Researcher: The site on this Knr4/Smi1-like domain-containing protein from Streptomycetaceae poses a mixed chemical problem. A binder meets helices rich in arginine, scattered acidic groups, and a loop offering both a tryptophan and exposed backbone.

The target sequence is: MTVGTPGGIFRDLVRVDPWIRPPRPESWAAVETWAGAKLPADFKEFVRLYGDGLVMRHLNVPHPDGIDPMVDFMARARRKLDRVLPDYVEDLRSLSFDPADLVPWGYSNWDGDDCFLVPRSGGEWDVLVIFRQLGRIVTYEGGFTKFITGVLSGREVPSGWPLFEPKWGPIPGSPLL

The starting minibinder, 74 residues long, is: AVILNLETGHYYRYEVDPDMSDEEIVKLRLYETDEDGNLIDDDYFSIGVPKDENGNPDLPALLKKHKGLRLVFR

Folding the sequences together gives this model.
């Protein structure tokens, strides 16, 4: 088991040296201003390494300076979320957080599932996935690194997600190459 | 034809996304519509399905993968 910094863990699992230009600090500032919060450092490290990326052939991860800049992605994903929230009334009642605090960070183009960061008590963050085709919301506790390493290793994969190799490539048309 | 999600009551038109598709998997863009097929929003979400024997989207596999989806014909 690899133990160390989040970036070291990610590189061990993806096994591709990323070649995407890192986000500018001012672009991160714009993202965090939109989100109304500082985002988790491990998530930002994943984006720094693999952002504007298509992970495992299906998981899209935006970049603050990417082809679909993260602020624009988040605004669009928020609008989409607001349109479908009524579909999840039962799951929403069991949540311990305000849906308005969800921060979109990616999506699966396999089943149409949407991925969010969700704040917890004590200033920590978890991952939430909305399973569009199932009409279900699932919270993954333990933070972004635990979530993404579970996916990349195939050990804790969200319902219906494919067990593709942990390949990485830039999103088609990325200006960051 | 349009796709209906029986779980949510939402209708969708679809088209192939050639840039996101690969040799094995077709990626479809699904755009929400009203029940008559008129677009409600120009945004979309994506799903993946295998190719059939002719290289087209395997719609039967899609419906089997997502049992709550139906094709609605006019």
């Amino acid at each position: 088991m690899t133990v160390g910094t989040p970036g070291g863990i990610f590189r061990d699992l993806v096994r591709v040296d990323p070649w995407i230009r890192p986000p500018r600090p001012e672009s991160w500032a714009a993202v965090e201003t939109w989100a109304g919060a500082k985002l988790p450092a491990d998530f930002k490290e994943f984006v720094r390494l693999y952002g504007d990326g298509l992970v495992m052939r299906h998981l899209n991860v935006p970049h603050p300076d990417g082809i679909d800049p993260m602020v624009d992605f988040m605004a669009r994903a928020r609008r989409k979320l607001d349109r479908v929230l009524p579909d999840y009334v039962e799951d929403l009642r069991s949540l311990s957080f305000d849906p308005a605090d969800l921060v979109p960070w990616g999506y699966s183009n396999w089943d149409g599932d949407d991925c969010f960061l969700v704040p917890r008590s004590g200033g920590e963050w978890d991952v939430l996935v909305i399973f569009r085709q199932l009409g279900r919301i699932v919270t993954y506790e333990g933070g972004f690194t635990k979530f993404i390493t579970g996916v990349l290793s195939g050990r804790e994969v969200p319902s219906g997600w494919p067990l593709f190799e942990p390949k990485w490539g830039p999103i088609p048309g990325s200006p960051l190459l | 034809a349009v796709i209906l999600n029986l779980e949510t009551g939402h209708y969708y038109r679809y088209e192939v996304d050639p840039d996101m598709s690969d040799e094995e998997i077709v990626k479809l863009r699904l755009y929400e519509t009203d029940e008559d097929g008129n677009l409600i929003d120009d945004d979309y979400f994506s799903i993946g399905v295998p190719k059939d024997e002719n290289g087209n989207p395997d719609l039967p596999a899609l419906l089997k993968k997502h049992k709550g989806l139906r094709l609605v014909f006019r």

How do they fit together?

Modeller: All structures and binding changes here are computed predictions, unconfirmed by measurement. The binder's fourth strand pairs with the target backbone at Asn109, Trp110 and Gly112. Acidic binder loops face target Arg57, Arg76 and Arg79, while binder His10 reaches target Asp87. Each candidate is compared with the template, meaning the best design so far.

Researcher: What does I47T do in the fourth strand?

Modeller: It is predicted to diminish binding sharply. Binder Ile47 rests against target Asp111. Threonine gives up that packing, although it hydrogen-bonds to the backbone of target Asn109 and Trp110, and binder Phe45 gains contact with target Gln133. This suggests that added polar bonds are a poor substitute for a nonpolar side chain here.

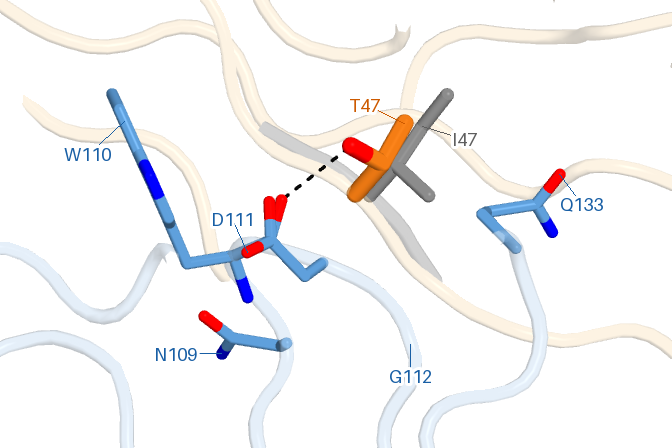
I47T, with the old side chain gray, the new one orange, and target residues including Asn109, Trp110 and Asp111 blue. Here and below, any dashes link polar atoms that lie close in one sampled model; the description keeps to bonds found in a majority of the models.

Researcher: And K27H, in the third strand?

Modeller: The modelled interface deteriorates. Binder Lys27 contacts target Asn109 and hydrogen-bonds to the backbone of target Arg57. The shorter histidine stays with Asn109 but no longer reaches Arg57. Elsewhere, binder Asp43 loses its salt bridge to target Arg79.

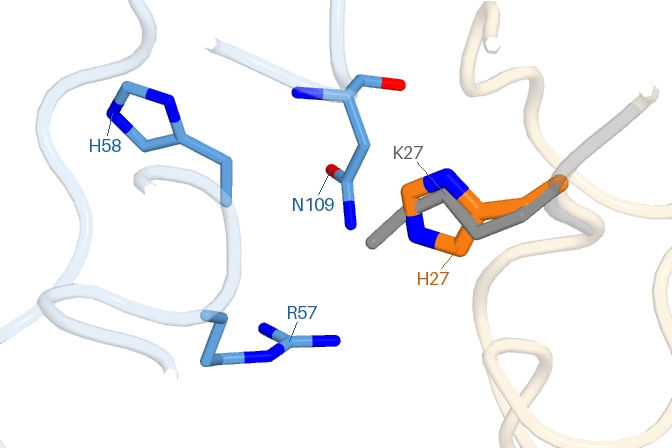
K27H beside target Arg57, His58 and Asn109.

Researcher: What about D43N, F45Y and G48L together?

Modeller: They are predicted to be very harmful. Neutralizing binder Asp43 removes salt bridges to target Arg76 and Arg79, while Tyr45 adds a hydrogen bond to target Gln133. Leu48 adds packing but loses glycine's backbone bond to target Trp110, and binder Ile25 also leaves that tryptophan. Lost charge and crowding are both plausible causes.

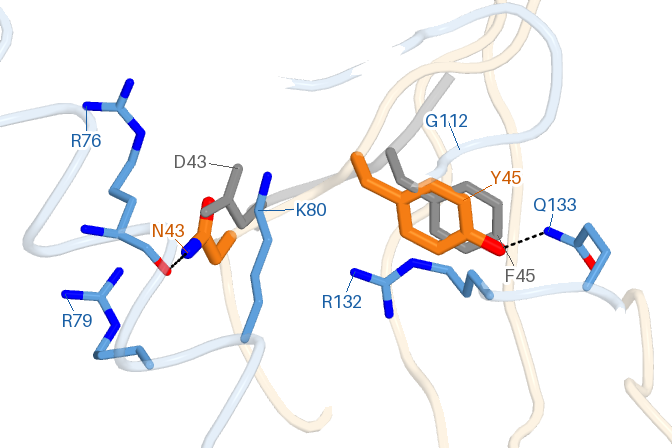
F45Y and D43N with target Arg76, Arg79, Arg132 and Gln133.

Researcher: How does the candidate with E24Q, S46R and I47F fare?

Modeller: It is predicted to diminish binding. Binder loop residue 24 trades its salt bridge with target Arg57 for a hydrogen bond. Arg46 keeps the strand pairing and adds a bond to target Tyr107, while Phe47 touches target Gln133 as well as Asp111. The additions may not repay the lost charge pair, but the effects cannot be separated.

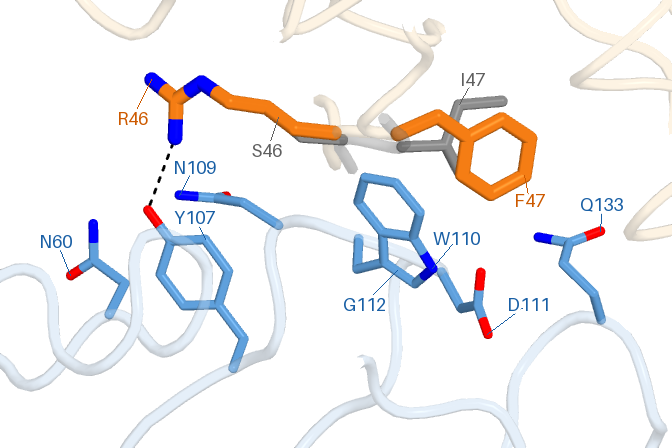
S46R and I47F near target Tyr107, Asn109, Asp111 and Gln133.

Researcher: What if K27D reverses the charge at position 27?

Modeller: That is predicted to be harmful. Aspartate hydrogen-bonds to target Asn109 but lacks lysine's packing there and its bond to the target Arg57 backbone. The salt bridge between binder Glu32 and target Arg83 also disappears. A short carboxylate probably offers too little nonpolar surface.

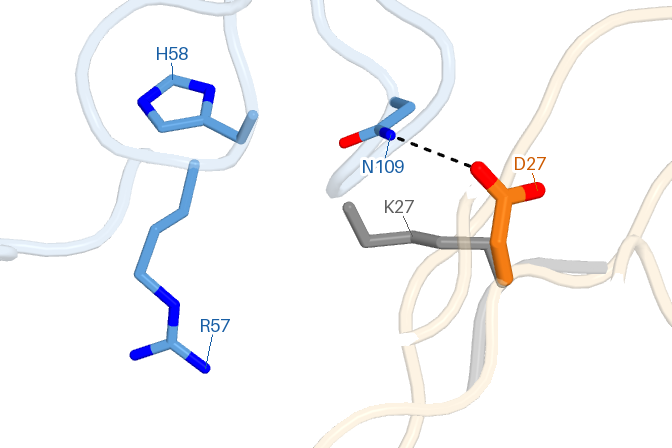
K27D with target Arg57, His58 and Asn109.

Researcher: What happens with E7V, K27V and I47V?

Modeller: The modelled interface improves, and this candidate becomes the template. Binder Glu7, in a loop, has no lasting partner, whereas Val7 lies against target Leu134. Val27 keeps the packing on target Asn109 without lysine's hydrogen bonds, and Val47 keeps that on target Asp111. Binder Asn5 also gains a bond to the backbone of target Gln133. Compact nonpolar groups seem to suit these spots, though no single valine can take the credit.

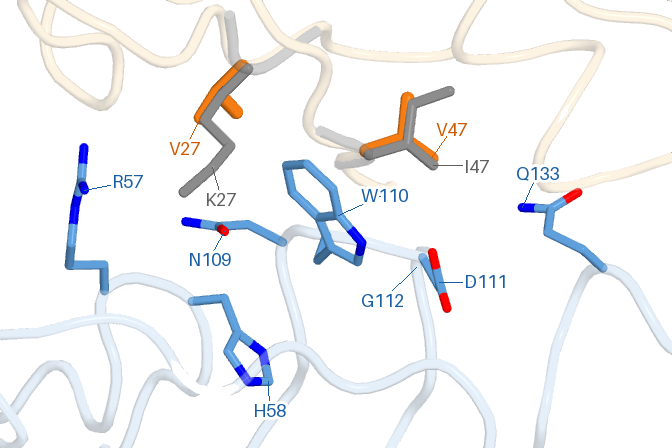
I47V and K27V near target Arg57, Asn109, Trp110 and Asp111.

Researcher: On that template, what do F45Y, N54S and L69I do?

Modeller: They are predicted to diminish binding. Tyr45 retains phenylalanine's contact with target Arg132, adding packing on Gly112 and a bond to Gln133. Binder position 54 has no stable contact either way, and position 69 still only grazes Gln133. Binder Asn5 loses its Gln133 bond, so tyrosine may compete for that region, and binder Asp41 loses packing against target Arg83.

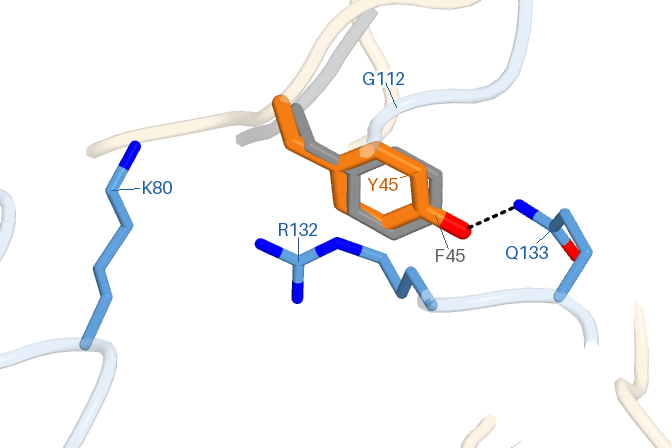
F45Y among target Lys80, Gly112, Arg132 and Gln133.

Researcher: And the loop mutation D41N?

Modeller: It is predicted to boost binding and joins the three valines in the template. Binder Asp41 has by now a salt bridge with target Arg83. Asparagine gives this up but stays packed against the arginine, and binder Asp43 picks up a bridge to it. One well-placed carboxylate may serve this patch better than two competing ones.

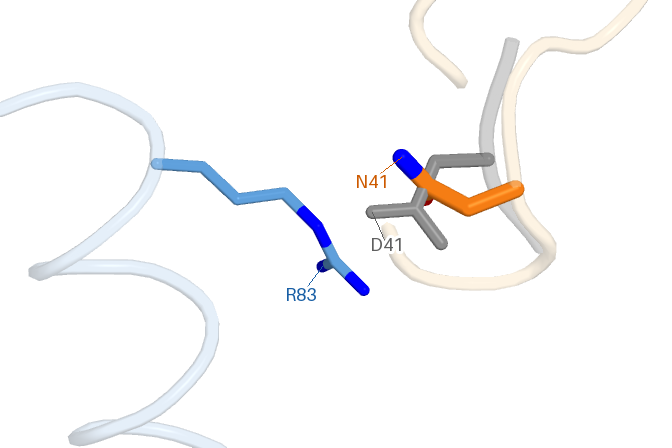
D41N beside target Arg83.

Researcher: What does M20F change?

Modeller: It is predicted to be harmless but brings no clear gain, so methionine stays. This binder loop residue touches target Leu54 and Pro172 as methionine, and Ile171 and Pro172 as phenylalanine. That looks like an even exchange of hydrophobic contacts.

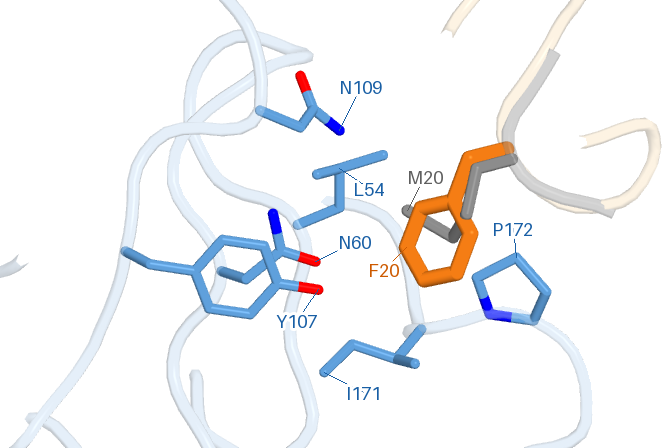
M20F with target Leu54, Ile171 and Pro172.

Researcher: How about L6P?

Modeller: The modelled interface deteriorates. Neither residue makes a persistent target contact, so the contacts do not explain it. Proline restricts the backbone and might distort this binder loop.

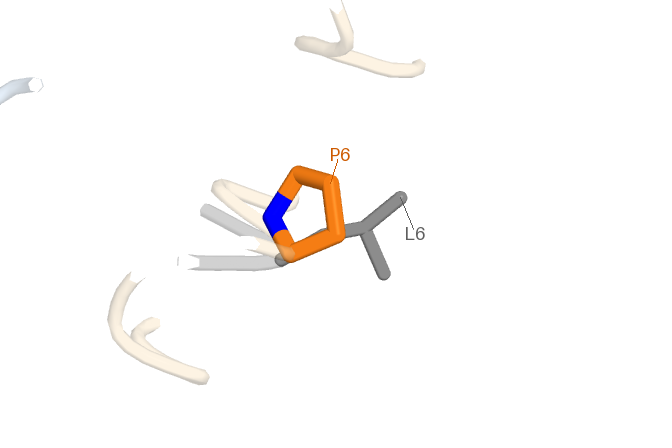
L6P, with no target residue near enough to draw.

Researcher: What comes of combining Y44D, F45Y and L69I?

Modeller: The combination is predicted to be harmful. Binder position 44 swaps a backbone hydrogen bond to target Lys80 for a salt bridge, Tyr45 again bonds to target Gln133, and Ile69 remains peripheral. Target Arg79 and Arg83 switch from binder Asp43 to Asp42. The rearranged loop may fit less well, although F45Y and L69I also fare poorly in the earlier candidate without Y44D.

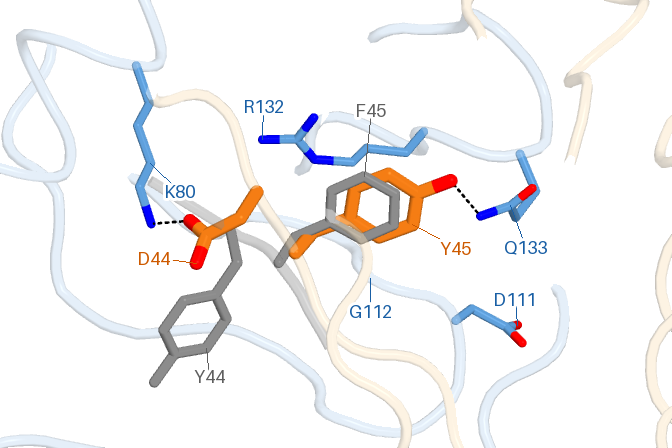
F45Y and Y44D near target Lys80, Arg132 and Gln133.

Researcher: What about H10Q, in the second strand?

Modeller: It is predicted to diminish binding. Binder His10 hydrogen-bonds to target Asp87, whereas glutamine finds no stable partner. Binder Asn5 and Asn41 also lose their contacts with target Gln133 and Arg83, respectively. Glutamine can donate hydrogen bonds too, so histidine's geometry probably matters.

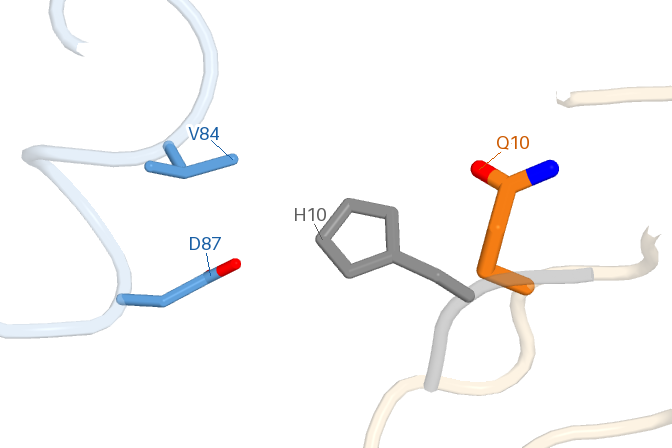
H10Q beside target Val84 and Asp87.

Researcher: And H10F with Y44R and V47I?

Modeller: Here the modelled interface deteriorates. Phe10 leans on target Val84 but cannot make histidine's bond to Asp87. Arg44 loses the backbone bond to target Lys80 and brings positive charge close to target Arg76. Ile47 only brushes the target loop that valine packs against, and binder Asp43 exchanges its arginine bridges for one to Lys80. Any of these could contribute.

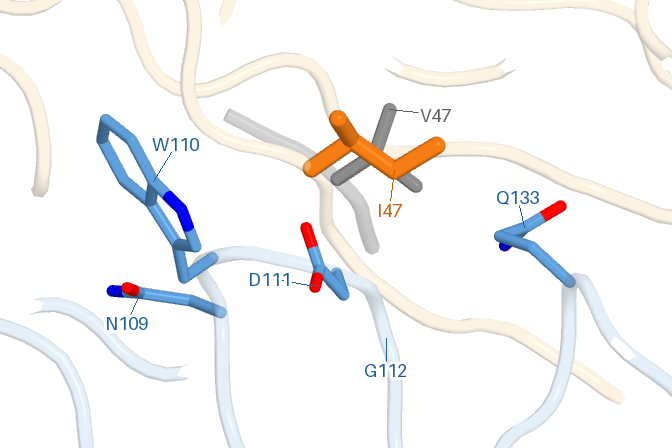
V47I with target Asn109, Trp110, Asp111 and Gln133.

Researcher: What does H10G do alone?

Modeller: It is predicted to be harmful. Removing the side chain removes the bond to target Asp87, and binder Asn41 again slips off target Arg83. Glutamine, phenylalanine and glycine all lose the Asp87 bond, which supports a specific role for histidine.

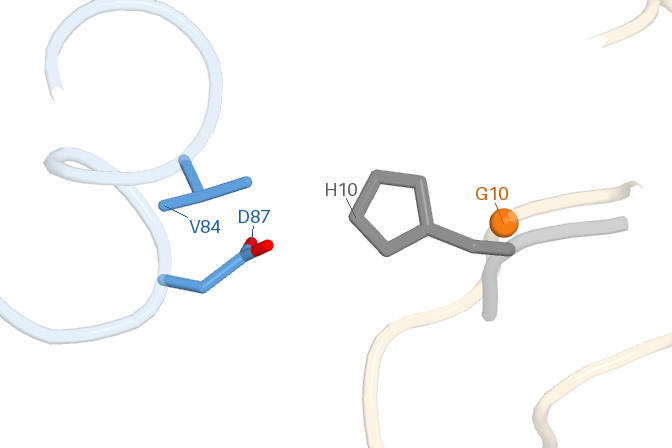
H10G near target Val84 and Asp87.

Researcher: How does G48Y fare in the fourth strand?

Modeller: The modelled interface deteriorates severely. Tyrosine keeps glycine's backbone bonds to target Asn109 and Trp110 and adds contacts extending to target Arg57 and His58. However, binder Ile25 comes away from Trp110, and Val27 from Asn109. As with leucine, a bulky group here appears to displace the neighbouring strand's packing.

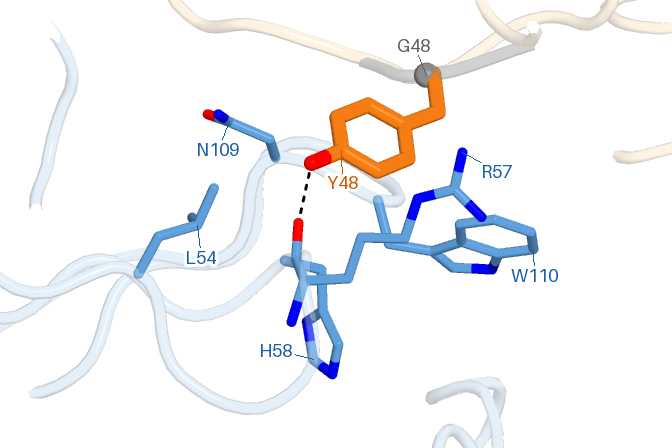
G48Y among target Arg57, His58, Asn109 and Trp110.

Researcher: What about Y44F?

Modeller: Predicted binding is essentially unchanged, and the template keeps tyrosine. Both residues bond to target Lys80 through their own backbone, which probably makes the hydroxyl dispensable.

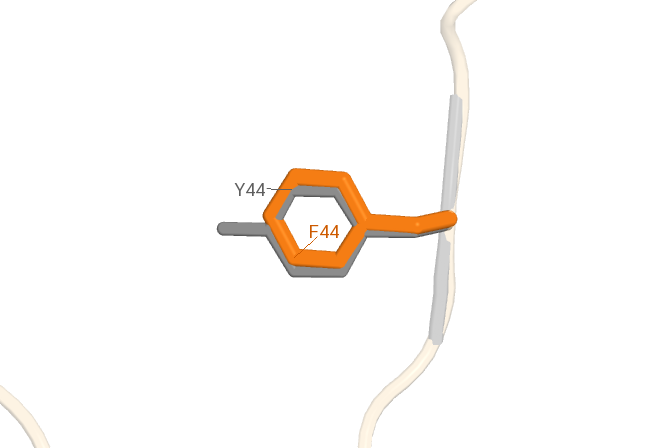
Y44F, with no target residue within drawing range.

Researcher: And L69Y, in the fifth strand?

Modeller: That mutation is predicted to diminish binding. Leucine hardly reaches target Gln133, while tyrosine settles against it, and binder Asn5 loses its hydrogen bond to that glutamine. The ring may disturb a more useful polar contact.

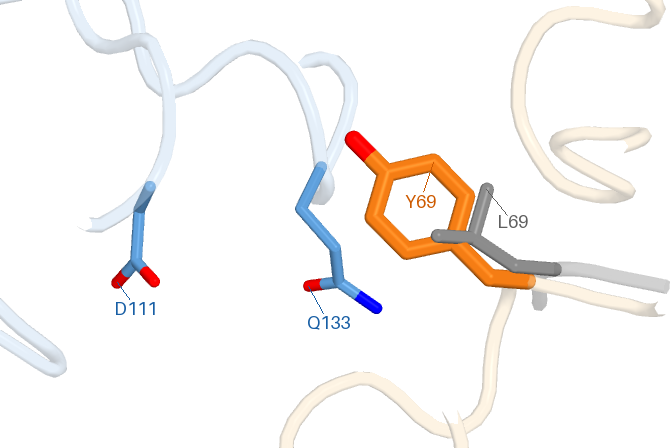
L69Y beside target Asp111 and Gln133.

Researcher: What happens with M20L, D22I and D43N?

Modeller: Together they are predicted to be strongly harmful. Leu20 holds target Pro172 but lets go of Leu54. Ile22 cannot keep aspartate's salt bridge to target Arg57, and binder Glu24 loses its own as well. Asn43 forfeits the bridges to target Arg79 and Arg83, although binder Glu32 picks up Arg83. Lost charge pairing in both regions is the likely cause, with each mutation's share unknown.

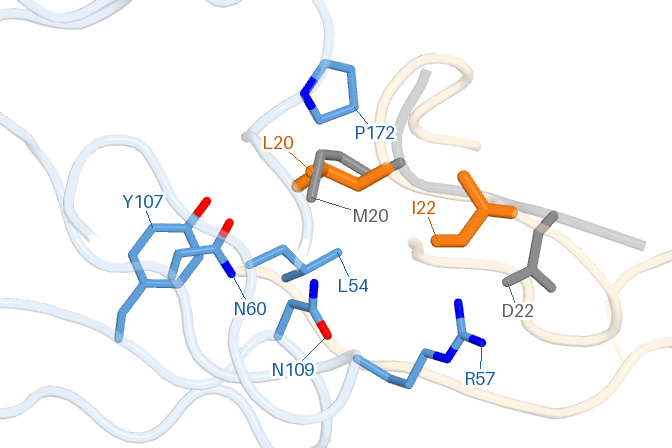
M20L and D22I with target Leu54, Arg57 and Pro172.

Researcher: Which design is best overall?

Modeller: The template carrying E7V, K27V, D41N and I47V. It is predicted to bind better than the starting design, and its interface is modelled with confidence.

Its sequence is: AVILNLVTGHYYRYEVDPDMSDEEIVVLRLYETDEDGNLINDDYFSVGVPKDENGNPDLPALLKKHKGLRLVFR

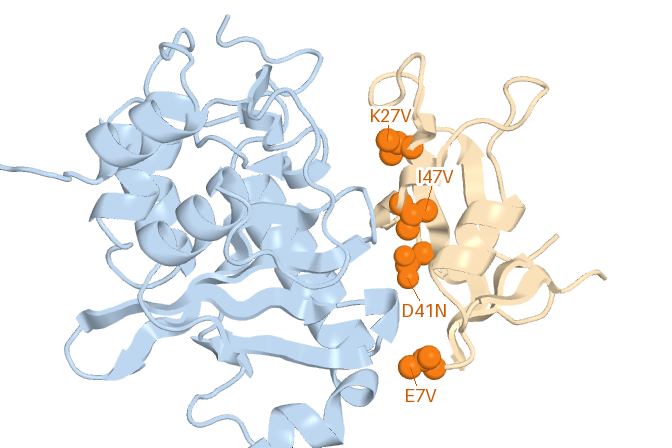
The final complex, with the target pale blue, the binder pale orange, and side chains that differ from the start as orange spheres.

Researcher: So what does this target want from a binder?

Modeller: The predictions favor a binder strand whose Ser46 and Gly48 pair with the target backbone at Gly112, Asn109 and Trp110. Glycine appears to leave room for binder Ile25 and Val27 to pack alongside, and valines at 7, 27 and 47 are favored as a set. Around that core, the preferred design places His10 against target Asp87, Asn5 against target Gln133, and Lys65 and His66 against target Asp111. Binder carboxylates at 22 and 24 meet target Arg57, and one at 43 meets target Arg79 and Arg83, with neutral asparagine preferred at 41. Positions 20 and 44 tolerate phenylalanine.

The predictions argue against bulk at binder position 48, threonine at 47, histidine or aspartate at 27, proline at 6, tyrosine at 69 and replacing His10. Tyrosine at 45 and removal of the acids at 22, 24 or 43 also look unfavorable, though only combined mutations show this. Added contacts are often predicted to be a poor trade when they displace existing ones.